# Designing a nanobody against UPF0102 protein EBY57_06105

Target, UPF0102 protein EBY57_06105 from Actinomycetota: MADSYRRGVLAERRVALNYQRCGFVVLERNWRCRAGELDLIVARDSTLVIVEVKWRRSAHFGGPAAAVTETKQSRMRAATAIWLAEHPEWSQRDDVAMRFDVAAVTGGEINILESAF

Starting nanobody, numbered sequentially along the chain: QVQLVETGGGLVQPGGSLRLSCTASGFTFSKYFATWYRQAPGKQRELVAVILPDGSGTNYTDSVRGRFTISRDNTKNMVYLQMNSLKPEDTAVYYCNVDLDKSWGQGTQVTVSS

Co-folded model of the target and the binder:
């Protein structure tokens, strides 16, 4: 339990660093609202990316690394709407490209599935 | 083609009630979260309420919490906003939306005035 939690936190930090090295800035970490939770929100120029971080001991054992249940996707999308309502600097722009990525962390490797859903 | 049509607005006195309806067509409504937004003259559109696809969870902006209730009927492809204890500051055009859609309908005008 505690080890699994700690590894999840480390995975999120590593994913955040991966995006930062690609020129993104981190806007939110572990943001919560009543409708759901968002692991990371990052941005570069007019691109806003909501990232679900999935840590797995093994991709083979954990199944498809990209899989996010329909229920989880729906909650993430709802939470995003709420976040946007609280951030007019983003919601008022008509040039924003938004996507949902899945970052699969297996051991020391990070695989980003852009626009996963 | 996705269409959302808002109805139920009108003129009401402070303290009164209105029930807004949103009819959805052209898609599988039950797969998406639904929202109500409002826009007062000279102000930015603001989120009012959110409801999850199965109705299991809701969220409200602070200014309406406890006074407004969002609900949905997936068998009729409808979303509702029950507005009680209306105040002049609730005066706005109200819009429904689904998912993170950027398209807006005509909305329905709510005016709270003595």
């Amino acid at each position: 339990m505690a080890d699994s939690y700690r590894r999840g936190v480390l995975a999120e930090r590593r994913v955040a660093l991966n995006y930062q090295r690609c020129g993104f800035v981190v806007l939110e970490r572990n943001w919560r609202c009543r409708a759901g939770e968002l692991d990371l929100i990052v941005a570069r120029d007019s691109t806003l990316v909501i990232v679900e971080v999935k840590w797995r001991r093994s991709a083979h054992f954990g199944g498809p690394a990209a899989a996010v249940t329909e229920t989880k996707q729906s909650r993430m999308r709802a939470a995003t709407a709420i976040w946007l309502a609280e951030h007019p600097e983003w919601s008022q722009r008509d040039d924003v490209a938004m996507r949902f990525d899945v970052a699969a962390v297996t051991g020391g490797e990070i695989n980003i599935l852009e626009s996963a859903f | 083609q996705v269409q959302l049509v808002e109805t139920g607005g009108g003129l009401v006195q402070p303290g009164g009630s209105l029930r807004l309806s949103c009819t959805a067509s052209g898609f599988t409504f039950s797969k998406y979260f639904a929202t109500w937004y409002r826009q007062a003259p000279g102000k930015q559109r603001e989120l009012v309420a959110v409801i999850l696809p199965d109705g299991s969870g809701t969220n409200y902006t602070d200014s309406v919490r406890g006074r407004f209730t969002i609900s949905r009927d997936n068998t009729k492809n409808m979303v509702y906003l029950q507005m009680n204890s209306l105040k002049p500051e609730d005066t706005a055009v109200y819009y429904c939306n689904v998912d993170l859609d950027k398209s807006w309908g005509q909305g329905t005008q709510v005016t709270v005035s003595s």

Every structure and outcome here comes from computation, not from measured affinities.

## Design 1

What do Phe33Glu, Pro53Thr and Asn59Tyr do to the starting nanobody?

Prediction: They strongly destabilize the complex, and no reliable pose emerges. In CDR1, the binder's Phe33 lies against target helix residues Arg77, Ala78 and Ala81, while in CDR2, Pro53 meets target Ser74 and Asn59 meets Ile82. A charged glutamate probably suits the two alanines poorly, though all three swaps remove a contacting side chain. The starting design remains the running best.

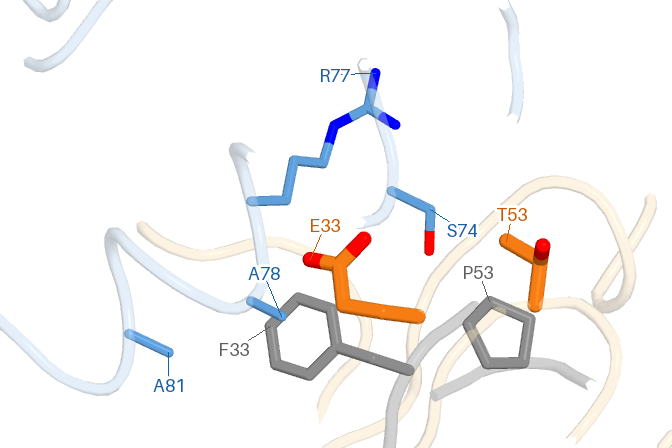
Phe33Glu and Pro53Thr near target Ser74, Arg77, Ala78 and Ala81, with old side chains gray, new ones orange and target residues blue. The close-ups each come from a single predicted structure, whose polar contacts are dashed; only those that persist from model to model count as bonds in the text.

## Design 2

How does the binder fare with Ala34Val, Pro53Ser and Asp99Asn?

Prediction: It underperforms badly in silico, with no dependable placement. The binder's Asp99, in CDR3, forms a salt bridge with target Arg77. Asparagine is similar in size but neutral, so lost charge pairing is a plausible cause. Ser53 also gives up proline's rigidity, while binder Ala34 has no steady target contact to lose.

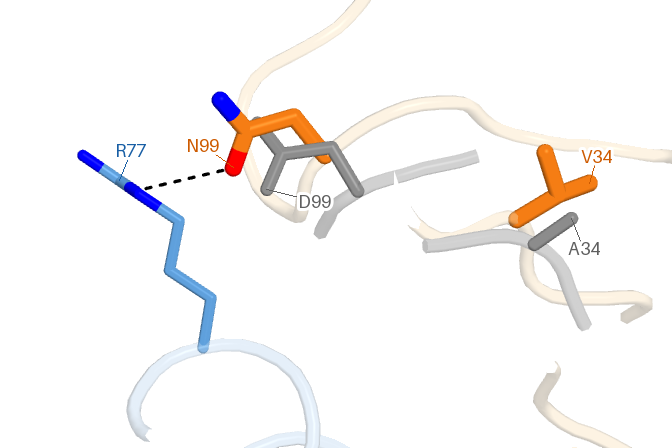
Asp99Asn and Ala34Val, shown with target Arg77.

## Design 3

What happens when Asn59Tyr accompanies Asp99Trp?

Prediction: Binding is expected to weaken sharply, and the pose becomes uncertain. Tryptophan can stack against arginine but cannot replace Asp99's salt bridge to target Arg77. Tyrosine also adds bulk at the contact with target Ile82, and the two effects cannot be separated.

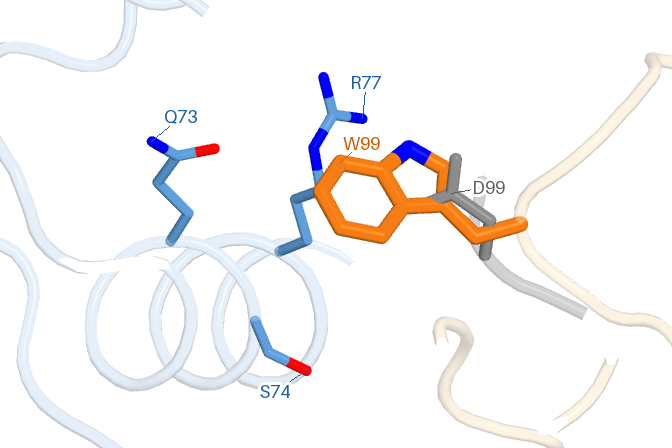
Asp99Trp laid onto the earlier pose, with target Gln73, Ser74 and Arg77.

## Design 4

What follows from Phe33Leu, Thr58Ile and Asn59Gln?

Prediction: The design falls far below the running best in silico and finds no convincing pose. Leucine keeps position 33 hydrophobic but lacks the flat ring that covers target Arg77, Ala78 and Ala81, so shape may matter here. The CDR2 swaps alter Thr58, which only grazes target Arg34, and lengthen the amide beside target Ile82.

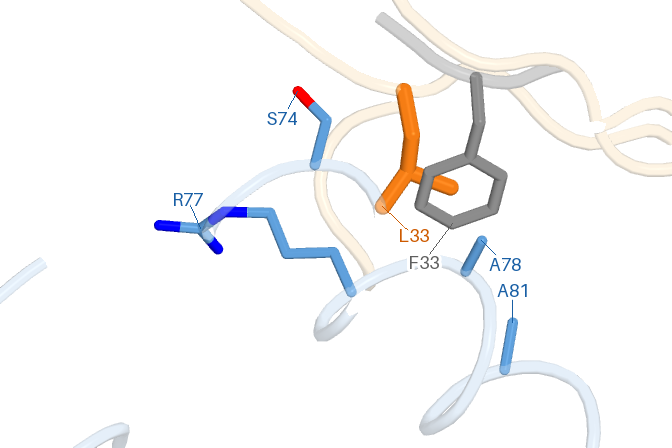
Phe33Leu beside target Ser74, Arg77, Ala78 and Ala81.

## Design 5

How do Phe33Val, Leu52Tyr and Asp99Tyr affect the complex?

Prediction: They are predicted to destabilize it severely, leaving the binder's position unresolved. Valine shrinks the side chain on the helix, and Tyr99 removes the charge paired with target Arg77. In CDR2, a larger ring replaces Leu52, which rests against target Ala35 and Arg75. Any of these could contribute.

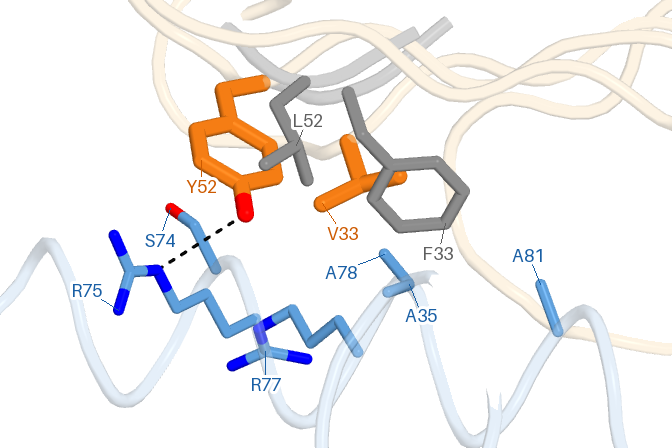
Phe33Val and Leu52Tyr with target Ala35, Arg75, Arg77, Ala78 and Ala81.

## Design 6

What is the effect of Ser56Tyr with Leu100Val?

Prediction: Modelled binding is much weaker, with no trustworthy pose. The binder's Leu100, in CDR3, reaches target Arg77, Ala81 and the strand residue Phe100. Valine may be too short to span that patch. Alternatively, tyrosine may be too bulky where CDR2's Ser56 brushes target Arg75.

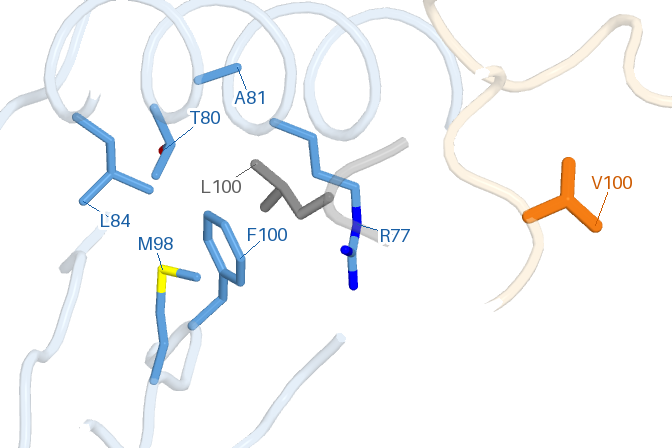
Leu100Val laid onto the earlier pose, with target Arg77, Ala81, Met98 and Phe100.

## Design 7

Where do Asn59Val and Asp99Gly leave the binder?

Prediction: It underperforms by a wide margin in silico and cannot be placed reliably. Valine seems a reasonable partner for hydrophobic target Ile82. Glycine, however, removes the salt bridge to target Arg77 and may loosen CDR3, making it the likelier cause.

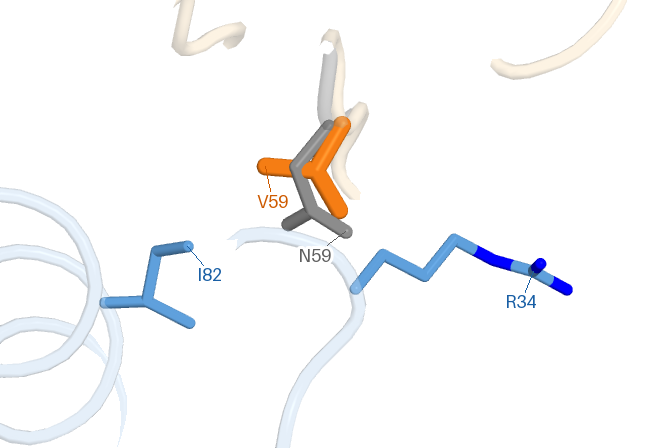
Asn59Val laid onto the earlier pose, with target Arg34 and Ile82.

## Design 8

What comes of pairing Pro53Phe with Asn59Gly?

Prediction: The pair is predicted to weaken binding, less drastically than the preceding swaps, though the pose is still uncertain. Glycine leaves no side chain to meet target Ile82, and phenylalanine may crowd the spot where compact Pro53 meets target Ser74.

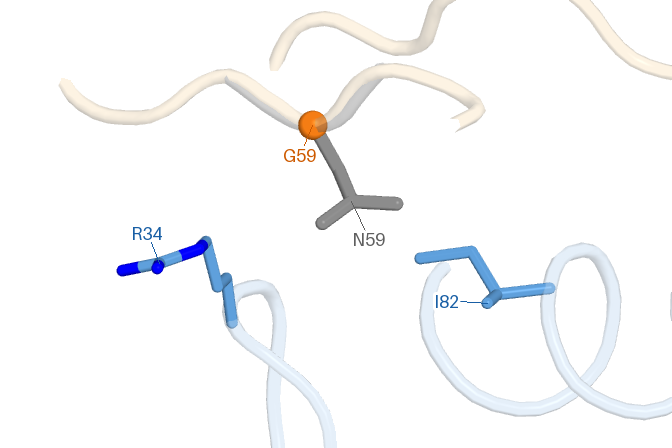
Asn59Gly laid onto the earlier pose, with target Arg34 and Ile82.

## Design 9

How does the complex respond to Phe33Tyr and Leu100Ile?

Prediction: It is greatly destabilized in the model, which settles on no clear pose. Both swaps are conservative. Tyrosine adds a hydroxyl that may be hard to accommodate near target Ala78 and Ala81, while isoleucine moves the branch point of the side chain facing target Phe100.

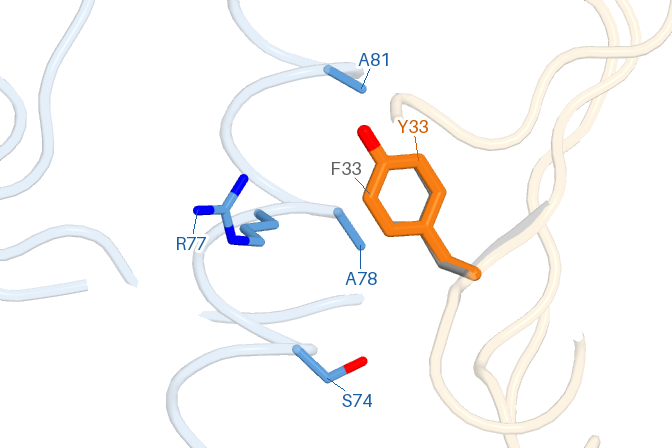
Phe33Tyr laid onto the earlier pose, with target Ser74, Arg77, Ala78 and Ala81.

## Design 10

What do Pro53Leu, Asp99Asn and Leu100Met bring?

Prediction: This design underperforms heavily in silico, and its placement is doubtful. Leucine adds bulk near target Ser74, and methionine offers the target's Ala81 and Phe100 a more flexible partner. The salt bridge to target Arg77 is again removed, a recurring suspect. The running best is still the starting design.

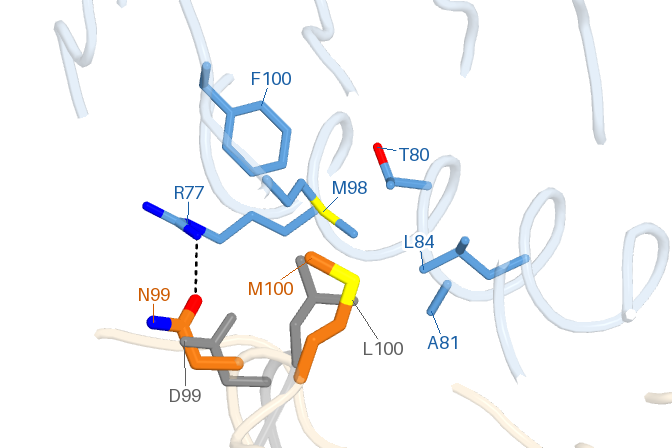
Leu100Met and Asp99Asn with target Arg77, Ala81, Met98 and Phe100.

## Design 11

How do Asn59Gln and Leu100Ile work together?

Prediction: They are predicted to weaken binding, so neither is kept. Gln59 retains the contact with target Ile82, leans on Arg34 and hydrogen-bonds to the backbone of loop residues Arg34 and Ala35. The binder's Ile100 touches target Met98 and Phe100 but loses leucine's contacts with Arg77 and Ala81. That loss may outweigh the gains, a reminder that extra hydrogen bonds need not improve a design.

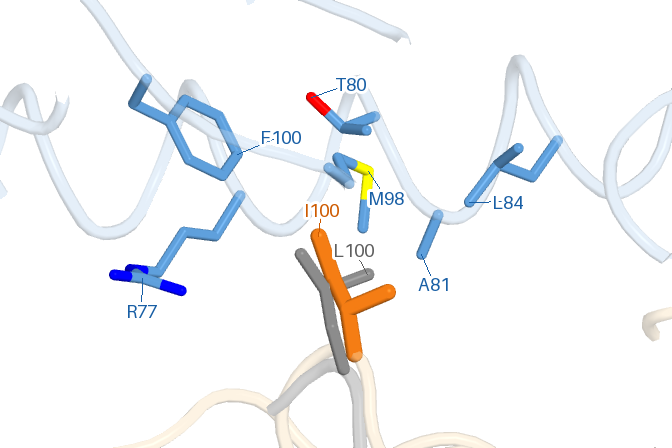
Leu100Ile with target Arg77, Ala81, Met98 and Phe100.

## Design 12

What changes with Gly57Ala, Asn59Trp and Asp101Ser?

Prediction: The design outperforms the running best in silico, and all three swaps carry forward. Trp59 sits against target Ile82, plausibly covering it better than a small amide does. Ala57 just brushes target Arg34, and CDR3 position 101 makes no steady contact before or after.

Elsewhere, the binder's framework Leu47 gains contact with target Ile82, and Thr58 forms a backbone hydrogen bond with target Arg34. Binder Arg65 no longer lies close to that arginine, which may ease charge repulsion. No single swap can be credited.

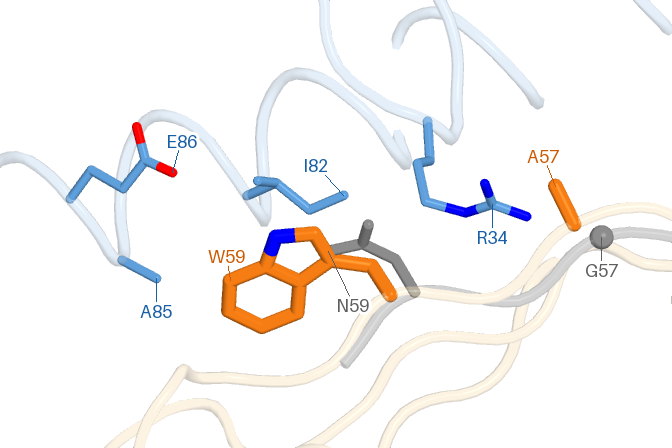
Asn59Trp and Gly57Ala with target Arg34, Ile82, Ala85 and Glu86.

## Design 13

What do Pro53Ala and Leu100Ile do on this background?

Prediction: They are predicted to stabilize the complex, giving a new running best. Local contacts do not explain why. Ala53 loses proline's now faint touch on target Ser74, Ile100 has no steady target contact, and binder Phe33 loses target Ala81. However, Lys31 in CDR1 gains a salt bridge with target Glu70, perhaps through a shift in pose. Isoleucine also appears in designs 9 and 11, so its value here is unclear.

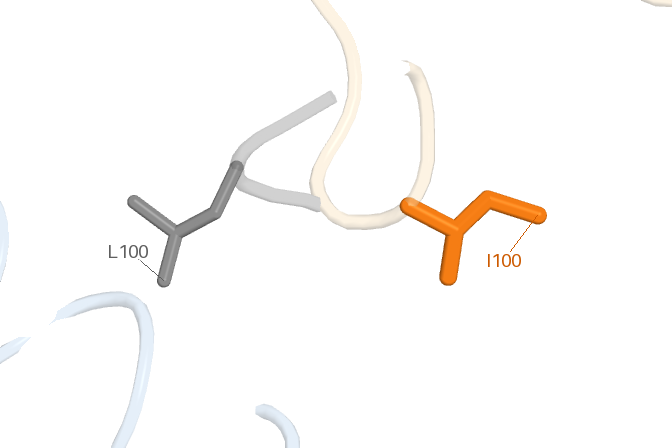
Leu100Ile with the old binder laid onto the new pose, and no target residue close enough to draw.

## Design 14

What results from Phe33Lys and Leu52Tyr?

Prediction: A large loss of binding is predicted, with no credible pose, and design 13 stays the running best. Lysine replaces the ring lying on target Arg77 and Ala78 with a positive charge that the arginine may repel. Tyrosine may also fit poorly against target Ala35 and Arg75.

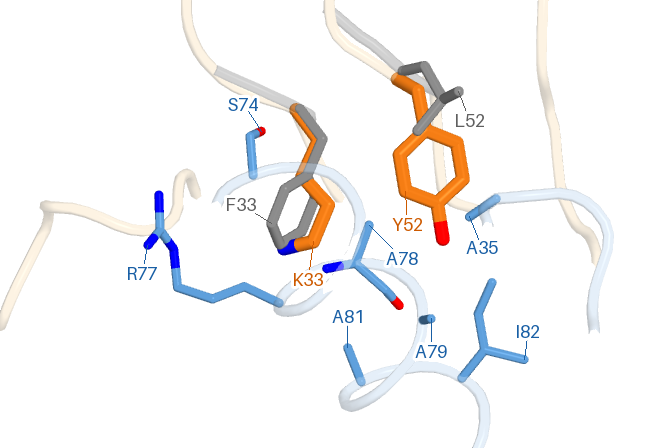
Phe33Lys and Leu52Tyr laid onto the earlier pose, with target Ala35, Ser74, Arg77 and Ala78.

## Design 15

How does the binder respond to Tyr32Ile, Ala34Met and Ile100Leu?

Prediction: The swaps are predicted to strengthen binding, and all join the running best. Restored Leu100 nestles against target Arg77, Thr80, Ala81, Met98 and Phe100, bridging helix and strand. Binder Phe33 regains target Ala81, while Asp99 loses its packing against Arg77 but keeps the salt bridge.

In CDR1, Ile32 grazes only target Ser74, whereas tyrosine also grazed Arg77, and Met34 has no steady target contact. Leucine's packing is the most visible explanation, although the other two swaps could help shape the loop.

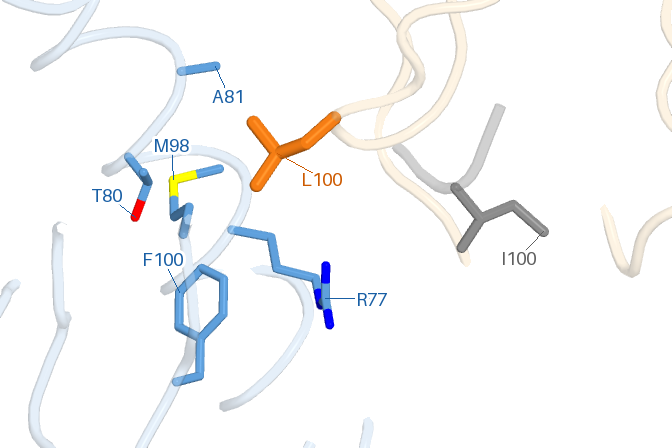
Ile100Leu with the old binder laid onto the new pose, beside target Arg77, Thr80, Ala81, Met98 and Phe100.

## Design 16

What is the outcome of Phe33Trp, Asp99Tyr and Leu100Gln?

Prediction: The design greatly underperforms the running best in silico and has no reliable pose. All three positions contact target Arg77. Tryptophan may overfill the space on the helix, tyrosine cannot form the salt bridge, and glutamine brings a polar amide to a largely hydrophobic patch.

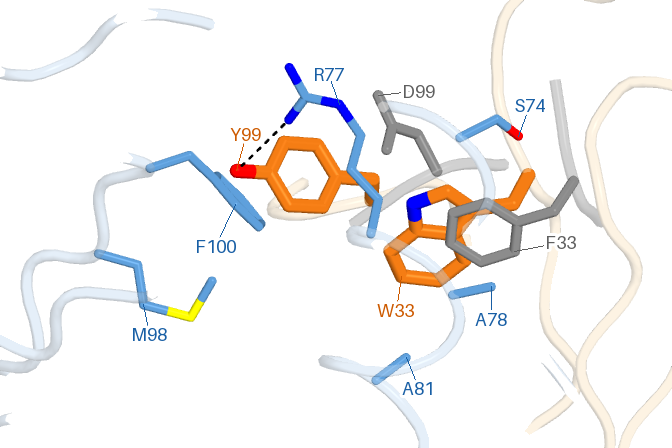
Phe33Trp and Asp99Tyr with target Arg77, Ala78, Ala81, Met98 and Phe100.

## What the target wants

Design 15 is the overall best, far outperforming the start in silico with a confidently predicted interface. It carries Tyr32Ile, Ala34Met, Pro53Ala, Gly57Ala, Asn59Trp and Asp101Ser.

Final nanobody: QVQLVETGGGLVQPGGSLRLSCTASGFTFSKIFMTWYRQAPGKQRELVAVILADGSATWYTDSVRGRFTISRDNTKNMVYLQMNSLKPEDTAVYYCNVDLSKSWGQGTQVTVSS

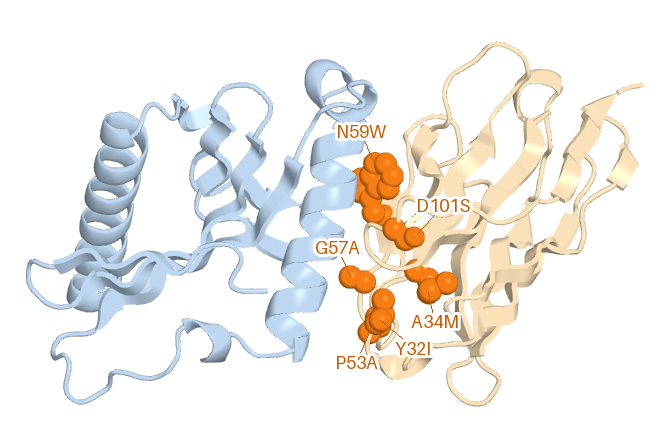
The final complex, with the target pale blue, the binder pale orange and side chains that differ from the start as orange spheres.

The predictions favor three binder residues around target Arg77: phenylalanine at 33 to cover Ala78 and Ala81, aspartate at 99 for the salt bridge, and leucine at 100 to reach target Met98 and Phe100. They also favor hydrophobic cover for target Ile82, from binder Trp59, Leu47 and Val50, and leucine at 52 against target Ala35 and Arg75.

Polar contacts complete the modelled interface. Binder Lys31 pairs with target Glu70, while Ser56, Thr58 and Gln44 hydrogen-bond to target Arg75, Arg34 and Gln92, respectively.

The predictions argue against replacing binder Phe33, even with another aromatic, or removing Asp99's charge, since every design that does either falls far behind. Bulky residues at 52, 53 and 56, and valine, methionine or glutamine at 100, appear only in designs that underperform. Because swaps always come in groups, these preferences remain inferences.